Mutations in a minibinder against UPF0340 protein CLOSBL4_0917

The target is the bacterial UPF0340 protein CLOSBL4_0917.

Target sequence: MKSFEELHQQAKMAAAELLEAAHVKAGQLMVVGCSSSEVVGKKIGTDSSLKAAQEIFSGIYEETQKRGIYLAAQCCEHLNRSLILPQEAAEKFHYEQVNVVPQPHAGGSFATTAYQTFEHPVAVEEIQADCGMDIGGTLIGMHLKRVAVPTRLSIDHIGEAILICARTRAKYVGGPRAHYDDRLM

Starting binder: NKDISLEDFLFFLKVLAEQGSPNQLLSNYGAIKQIKKFSKKEKKEVAKVLLEYYGKDWVDFYI

Predicted structure:
């Protein structure tokens, strides 16, 4: 298992790499789903999972804050994979607030950490993020703008969890007669 | 854990892209594991379907 400081550095590096590769701009939105149990391995107790989630969250949050990018944390399936994000972001994007407070055992340690960190946290049911990090197979795809494009980084794991990242591109519309702007590919 | 035939897997990929969203394939561990189990020849068939229905970046990432 990676040390907690190593998890922080892995998450920080991955976030910086993705935000650059996806060309995300200030005021845009990144979604992160993180299974802390996958990060630390299945035999690790709740305290280790929470600490791992806290270090991963802080690493990612440092990079989004530097760039003026909003961060949304995905809850586990027990809370319908709802999203925790700042109230300001939910208002900007016109997301309707829903009522749930994530817990380590119902929402997961990562979403709980986000809820405890944001000054004005809110829960929403669905978002359309500009890019995303999936740490441990959390299925963030339903919260990305269409269409997700898998994006390879210099690392492919955070701790023991498989890391899969995506940018987004404009959806192609129309059939065989349609013409497209290559700059939007 | 059941192995899926190449034919059924290709059908799954096509249905997912057409009736769902390509986004739903992202980080699908079952699909990732199944692709790793396919032979080199079978992976070429998967790559053709991924290219047609999902795009080149999906081929480069999963194959």
């Amino acid at each position: 298992m990676k040390s907690f400081e190593e998890l922080h550095q892995q998450a920080k590096m991955a976030a910086a790499e993705l935000l650059e590769a996806a060309h995300v701009k200030a005021g845009q939105l990144m979604v992160v789903g993180c299974s802390s149990s996958e990060v630390v391995g299945k035999k690790i107790g709740t305290d280790s999972s929470l600490k791992a989630a806290q270090e991963i969250f802080s690493g990612i949050y440092e990079e989004t804050q530097k760039r003026g990018i909003y961060l949304a944390a995905q809850c586990c399936e027990h809370l319908n994979r709802s999203l925790i994000l700042p109230q300001e972001a939910a208002e900007k994007f016109h997301y309707e607030q829903v009522n749930v407070v994530p817990q380590p055992h119902a929402g997961g340690s990562f979403a709980t950490t986000a809820y405890q960190t944001f000054e004005h946290p809110v829960a929403v049911e669905e978002i359309q993020a500009d890019c995303g990090m999936d740490i441990g197979g959390t299925l963030i795809g339903m919260h990305l703008k269409r269409v997700a494009v898998p994006t390879r980084l210099s690392i492919d794991h955070i701790g023991e969890a498989i890391l899969i990242c995506a940018r987004t591109r404009a959806k192609y519309v129309g059939g065989p007669r349609a013409h497209y702007d290559d700059r939007l590919m | 854990n059941k192995d899926i035939s190449l034919e059924d897997f290709l059908f799954f990929l096509k249905v997912l892209a057409e009736q769902g969203s390509p986004n739903q394939l992202l980080s699908n561990y079952g699909a990732i594991k199944q692709i790793k189990k396919f032979s080199k020849k079978e992976k070429k068939e998967v790559a053709k379907v991924l290219l047609e229905y999902y795009g080149k970046d999906w081929v480069d990432f999963y194959i």

All structures and binding effects described here are computed, and none is measured.

The first mutant combines L26M, N28S and D60E. In the starting binder, Leu26 in helix 2 rests against the target's Ile140, Pro150, Ile164 and Ala166, Asn28 grazes target Leu139, and the backbone of Asp60 hydrogen-bonds to target Arg152. With these mutations, predicted binding comes out far weaker, so the starting design remains the current lead. No reliable bound structure emerges. Methionine may fit the nonpolar patch poorly, but the three effects cannot be separated.

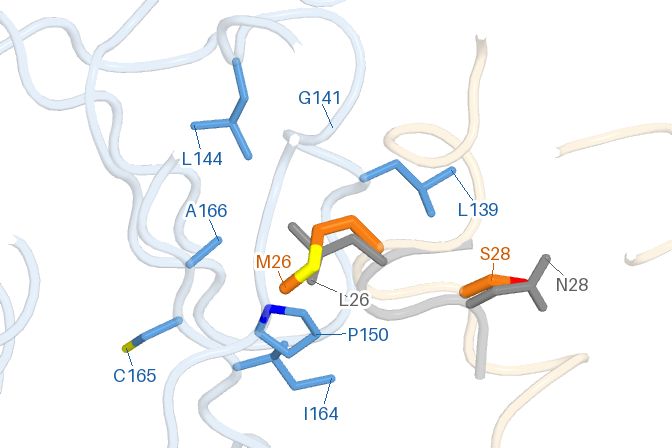
L26M and N28S near target Leu139, Pro150, Ile164 and Ala166, with old side chains gray, new ones orange and target residues blue. Each close-up shows one of several predicted models, with close polar atoms joined by dashes; a bond that most other predictions lack is treated as absent in the text.

The next mutant carries Y29V and D57E. Tyr29, in helix 3, lies against target Gly136 and Gly137, hydrogen-bonding to the latter's backbone, and also meets Ile162. Asp57, in helix 5, touches target Val149 and forms a salt bridge with Arg167. Predicted binding improves, and both mutations enter the current lead. Val29 only brushes Gly137 and Ile162, Glu57 keeps the aspartate's contacts, and binder Ser27 gains a hydrogen bond to the backbone of target Leu139. Removing the bulky ring may let the Ser27 loop settle, though the longer acid could also contribute.

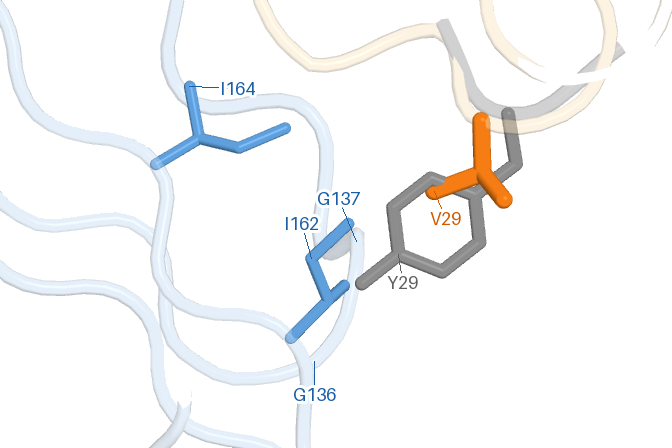
Y29V beside target Gly136, Gly137, Ile162 and Ile164.

S27T adds a methyl group to that loop serine, which hydrogen-bonds to target Asp134 and the Leu139 backbone. By prediction, it probably lowers affinity, and Ser27 stays. Thr27 keeps both bonds and adds contact with target Ile164, so the contacts do not explain the decline.

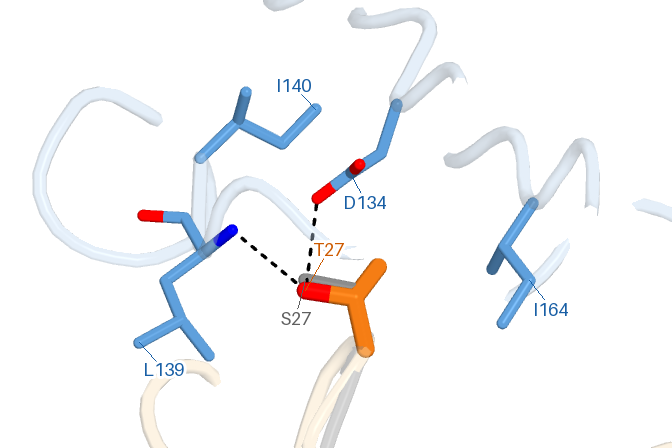
S27T with target Asp134, Leu139, Ile140 and Ile164.

N23Q, V29E and E57Q come together. Asn23, in helix 2, hydrogen-bonds to the target backbone at Gly141, Leu144, Lys145 and Ala148. Val29 lightly touches target Gly137 and Ile162, and Glu57 pairs with target Arg167. Computed binding is far weaker than for the current lead, and the set is dropped. The binder has no dependable placement. Lengthening the amide, putting charge beside a nonpolar surface and neutralizing a salt-bridge partner are all plausible causes.

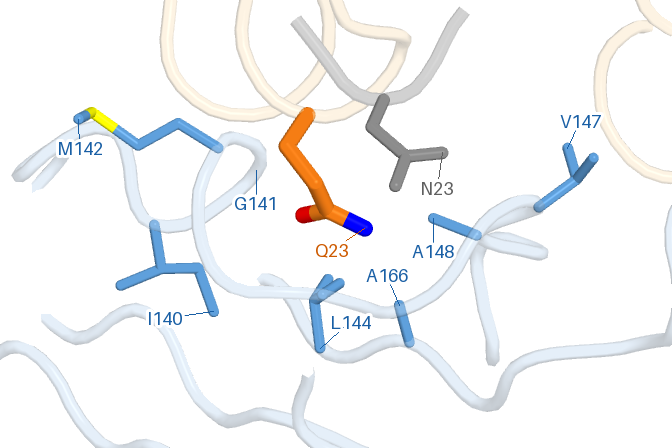
N23Q, laid onto the earlier design's pose, near target Gly141, Leu144, Val147 and Ala148.

L26R alone replaces the leucine lying against target Ile140, Pro150, Ile164 and Ala166. Predicted binding worsens sharply, and the leucine is retained. The calculation finds no convincing complex, probably because a long, charged side chain would have to shed water among nonpolar groups that cannot compensate it.

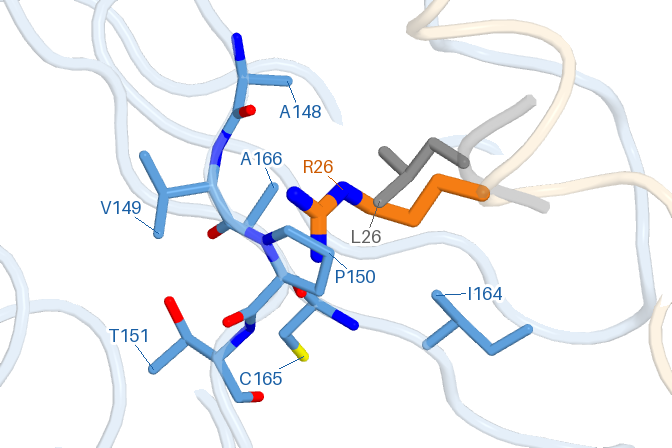
L26R, laid onto the earlier design's pose, near target Pro150, Ile164 and Ala166.

N23T changes only the asparagine that bonds to the target backbone from Gly141 to Ala148. As modelled, it probably lowers affinity greatly, and it is discarded. No trustworthy binding mode remains. An asparagine amide both donates and accepts hydrogen bonds, and threonine's shorter hydroxyl-bearing side chain likely cannot reach the same partners. Since the glutamine-containing mutant also loses its placement, exact geometry may matter here.

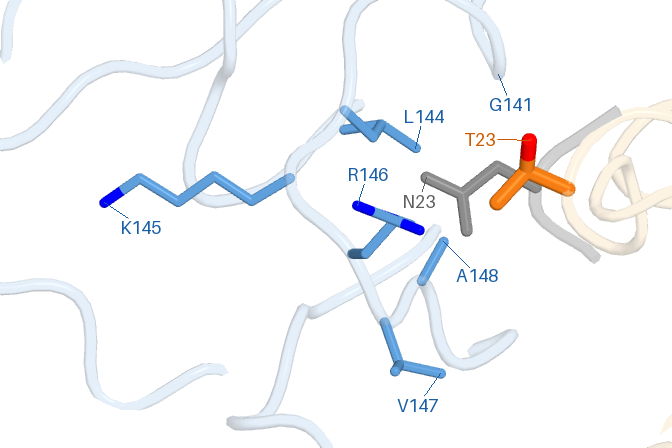
N23T beside target Gly141, Leu144, Lys145 and Ala148.

S21R alters a binder loop residue that just reaches target Arg146. With it, predicted binding comes out weaker, and the current lead stands. Arg21 makes no lasting target contact, and Asn23 loses its bond to target Gly141. Repulsion between the arginines is possible, as is disturbance of the adjoining helix 2 once the small serine is gone.

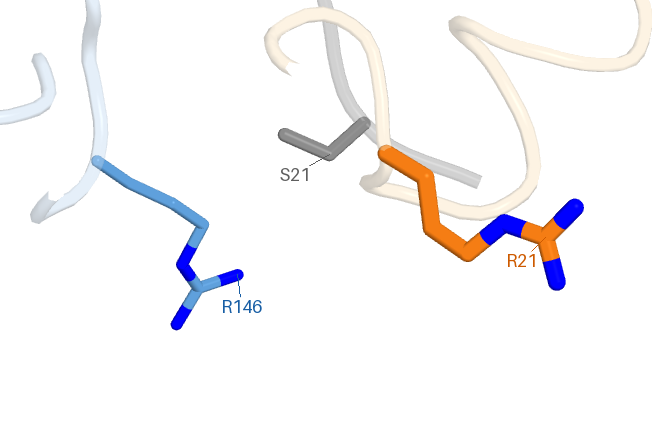
S21R near target Arg146.

P22L replaces the helix 2 proline that sits against target Val147. Predicted binding worsens, so Pro22 stays. Leu22 still meets Val147, but Asn23 loses its bond to target Gly141, and binder Phe61 loses both its side-chain contact and its backbone hydrogen bond with target Arg152. Proline's rigidity may help position the binder as a whole.

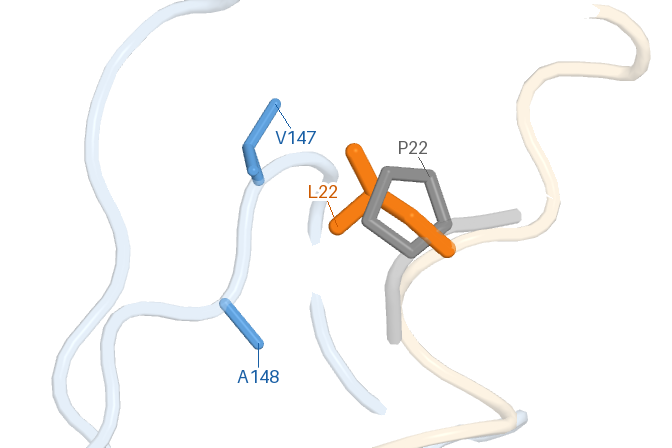
P22L next to target Val147 and Ala148.

Another mutant joins P22R, L26I and F61M. Pro22 contacts target Val147, Leu26 covers the patch around target Pro150 and Ile164, and Phe61 in helix 5 lies against those same two residues and Arg152. The calculation suggests a large drop in affinity, and none is kept. The bound arrangement becomes uncertain. Losing the proline, reshaping the leucine and removing the aromatic ring could each contribute.

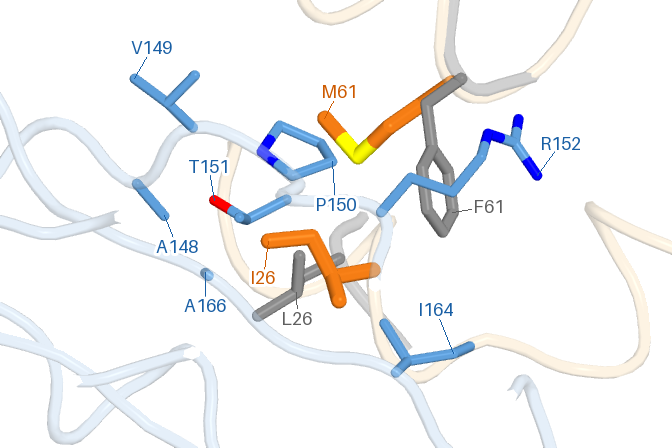
L26I and F61M, laid onto the earlier design's pose, near target Pro150, Arg152, Ile164 and Ala166.

L26V, S27T and W58Y are made together. Leu26 and Ser27 have the contacts already described, while Trp58 in helix 5 leans on target Ala148 and Pro150 and hydrogen-bonds to the Ala148 backbone. With these mutations, predicted binding comes out stronger, and this mutant becomes the current lead.

Val26 now lies along the target strand at Ala148, Val149 and Pro150. Thr27 keeps the Asp134 bond, touches Ile140 and Ile164, formerly partners of Leu26, and bonds to the backbone of Ile140 instead of Leu139. Tyr58 preserves the tryptophan's interactions and adds Val149. Binder Asn23, Asn28 and Val29 also settle against target Arg146, Leu139 and Gly137, respectively. Since S27T alone is unfavorable, the smaller Val26 may make room for threonine's methyl group, but no single mutation can be credited.

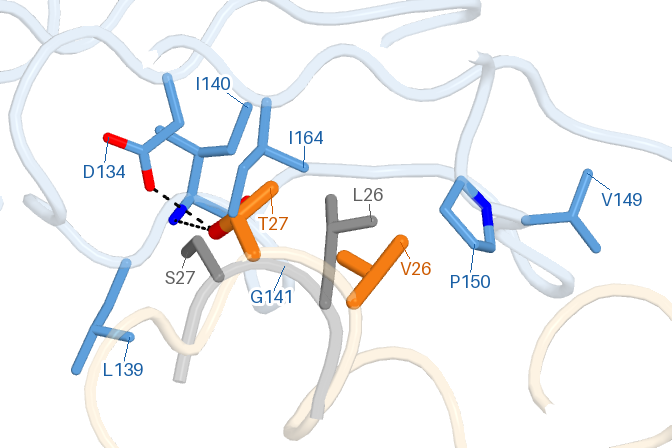
L26V and S27T among target Asp134, Ile140, Val149, Pro150 and Ile164.

P22I and T27I replace the proline against target Val147 and the threonine bonded to target Asp134 and Ile140. Predicted binding worsens greatly, and both are rejected. No well-defined complex is found. Isoleucine lacks the hydroxyl that suits Asp134, and losing the proline may compound the damage.

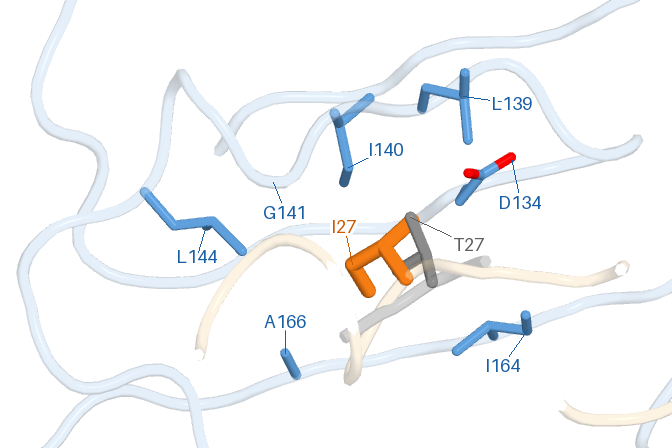
T27I near target Asp134, Leu139, Ile140 and Ile164.

S21Q, K33M and F61T form the next mutant. Ser21 now rests against target Arg146, Lys33 in helix 3 skims target Ile162, and Phe61 spans target Pro150, Arg152 and Ile164. As modelled, the set probably lowers affinity greatly, leaving the current lead unchanged. Gln21 and Met33 have no persistent partners, and Thr61 retains only Pro150 and the backbone bond to Arg152. Binder Asp60 gains a backbone bond to Arg152, but Asn23 loses its bond to target Gly141 and binder Ile32 leaves target Ile164. Reduced nonpolar coverage is a likely contributor.

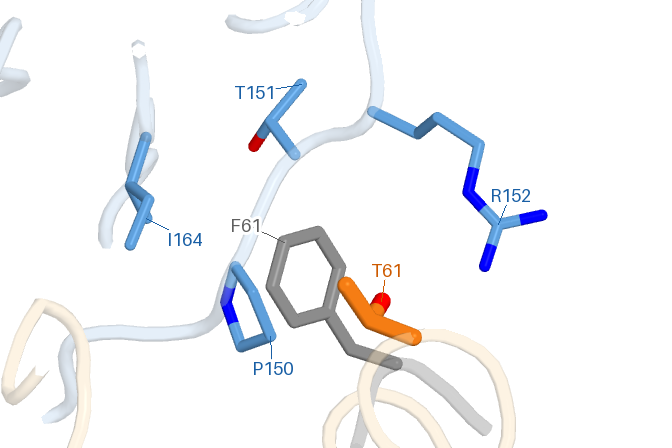
F61T near target Pro150, Thr151, Arg152 and Ile164.

E57D, Y58L and F61A all fall in helix 5. Glu57 touches target Val149 and now pairs with Arg169, Tyr58 lines the target strand from Ala148 to Pro150, and Phe61 reaches from Pro150 to Arg152 and Ile164. With these mutations, computed binding comes out weaker, and they are set aside. Asp57 keeps the glutamate's contacts, but Leu58 and Ala61 touch only Pro150, and their positions lose the hydrogen bonds to Ala148 and Arg152. Binder Asn23, Val26 and Ile32 also lose interactions. The missing aromatic rings seem a likelier cause than the shorter acid.

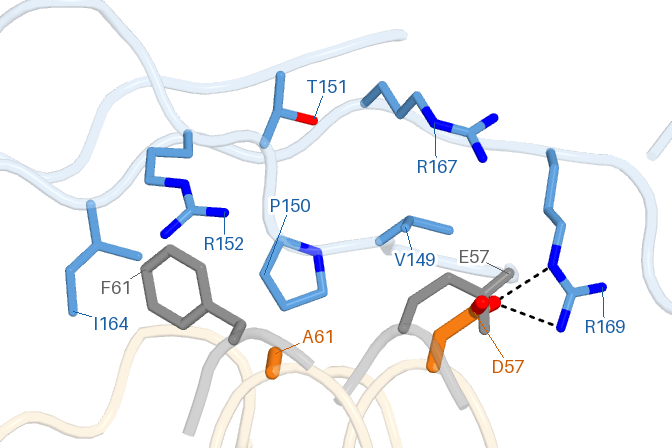
F61A and E57D with target Val149, Pro150, Arg152, Arg167 and Arg169.

Q24F changes a helix 2 residue that has no regular contact with the target. Predicted binding holds about steady, and the mutation is not adopted. Phe24 reaches target Met142, while binder Val26 and Tyr58 lose touch with target Val149. The new contact may simply offset those losses.

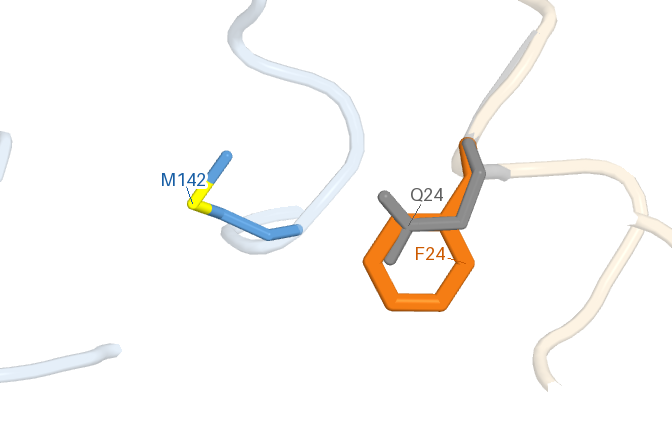
Q24F beside target Met142.

I32L moves the side-chain branch of a helix 3 residue that rests on target Ile164. By prediction, it probably boosts affinity, and it joins the current lead. Leu32 makes only light contact with target Ile162 and Ile164, which does not account for the gain. Leucine's greater preference for helices may help.

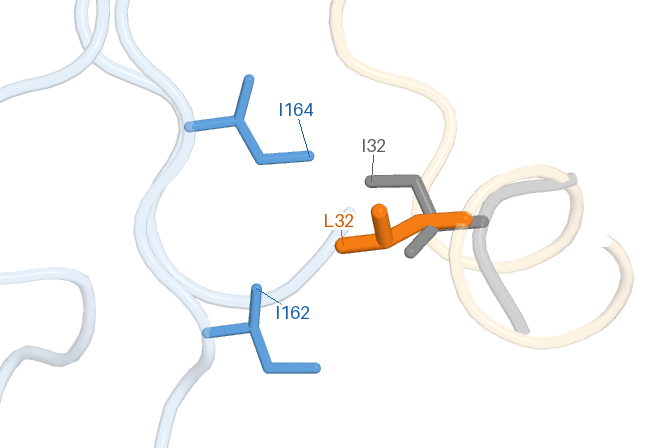
I32L near target Ile162 and Ile164.

The best design overall carries L26V, S27T, Y29V, I32L, D57E and W58Y. It has a confidently modelled interface and is predicted to bind far better than the starting binder.

Final binder: NKDISLEDFLFFLKVLAEQGSPNQLVTNVGALKQIKKFSKKEKKEVAKVLLEYYGKEYVDFYI

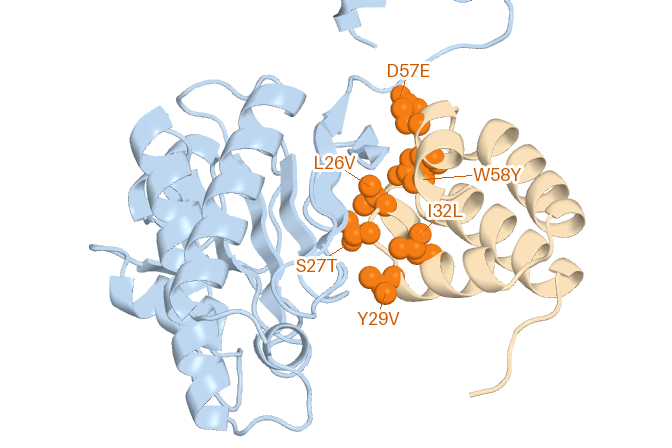
The final complex, with the target pale blue, the binder pale orange and side chains that differ from the start as orange spheres.

Against this target, the predictions favor precisely placed polar groups around a nonpolar center. Binder position 23 calls for asparagine to engage the target backbone at Leu144, Lys145 and Ala148, preceded by a small serine at 21 and a rigid proline at 22. Position 27 suits a hydroxyl for target Asp134, with threonine favored in the company of Val26 and Tyr58. Position 26 suits a compact nonpolar side chain near target Pro150, and valine at 29 and leucine at 32 are favored near target Ile162. In helix 5, the favored designs keep an acid at 57 for target Arg167 and Arg169, an aromatic hydrogen-bond donor at 58 for Ala148, and phenylalanine at 61 across Pro150, Arg152 and Ile164.

The predictions argue against charge at 26, replacing Pro22 or Asn23, and arginine at 21. Less directly, through combined mutants, they disfavor losing the hydroxyl at 27 or the rings at 58 and 61. An added contact, as at 24, need not improve predicted binding.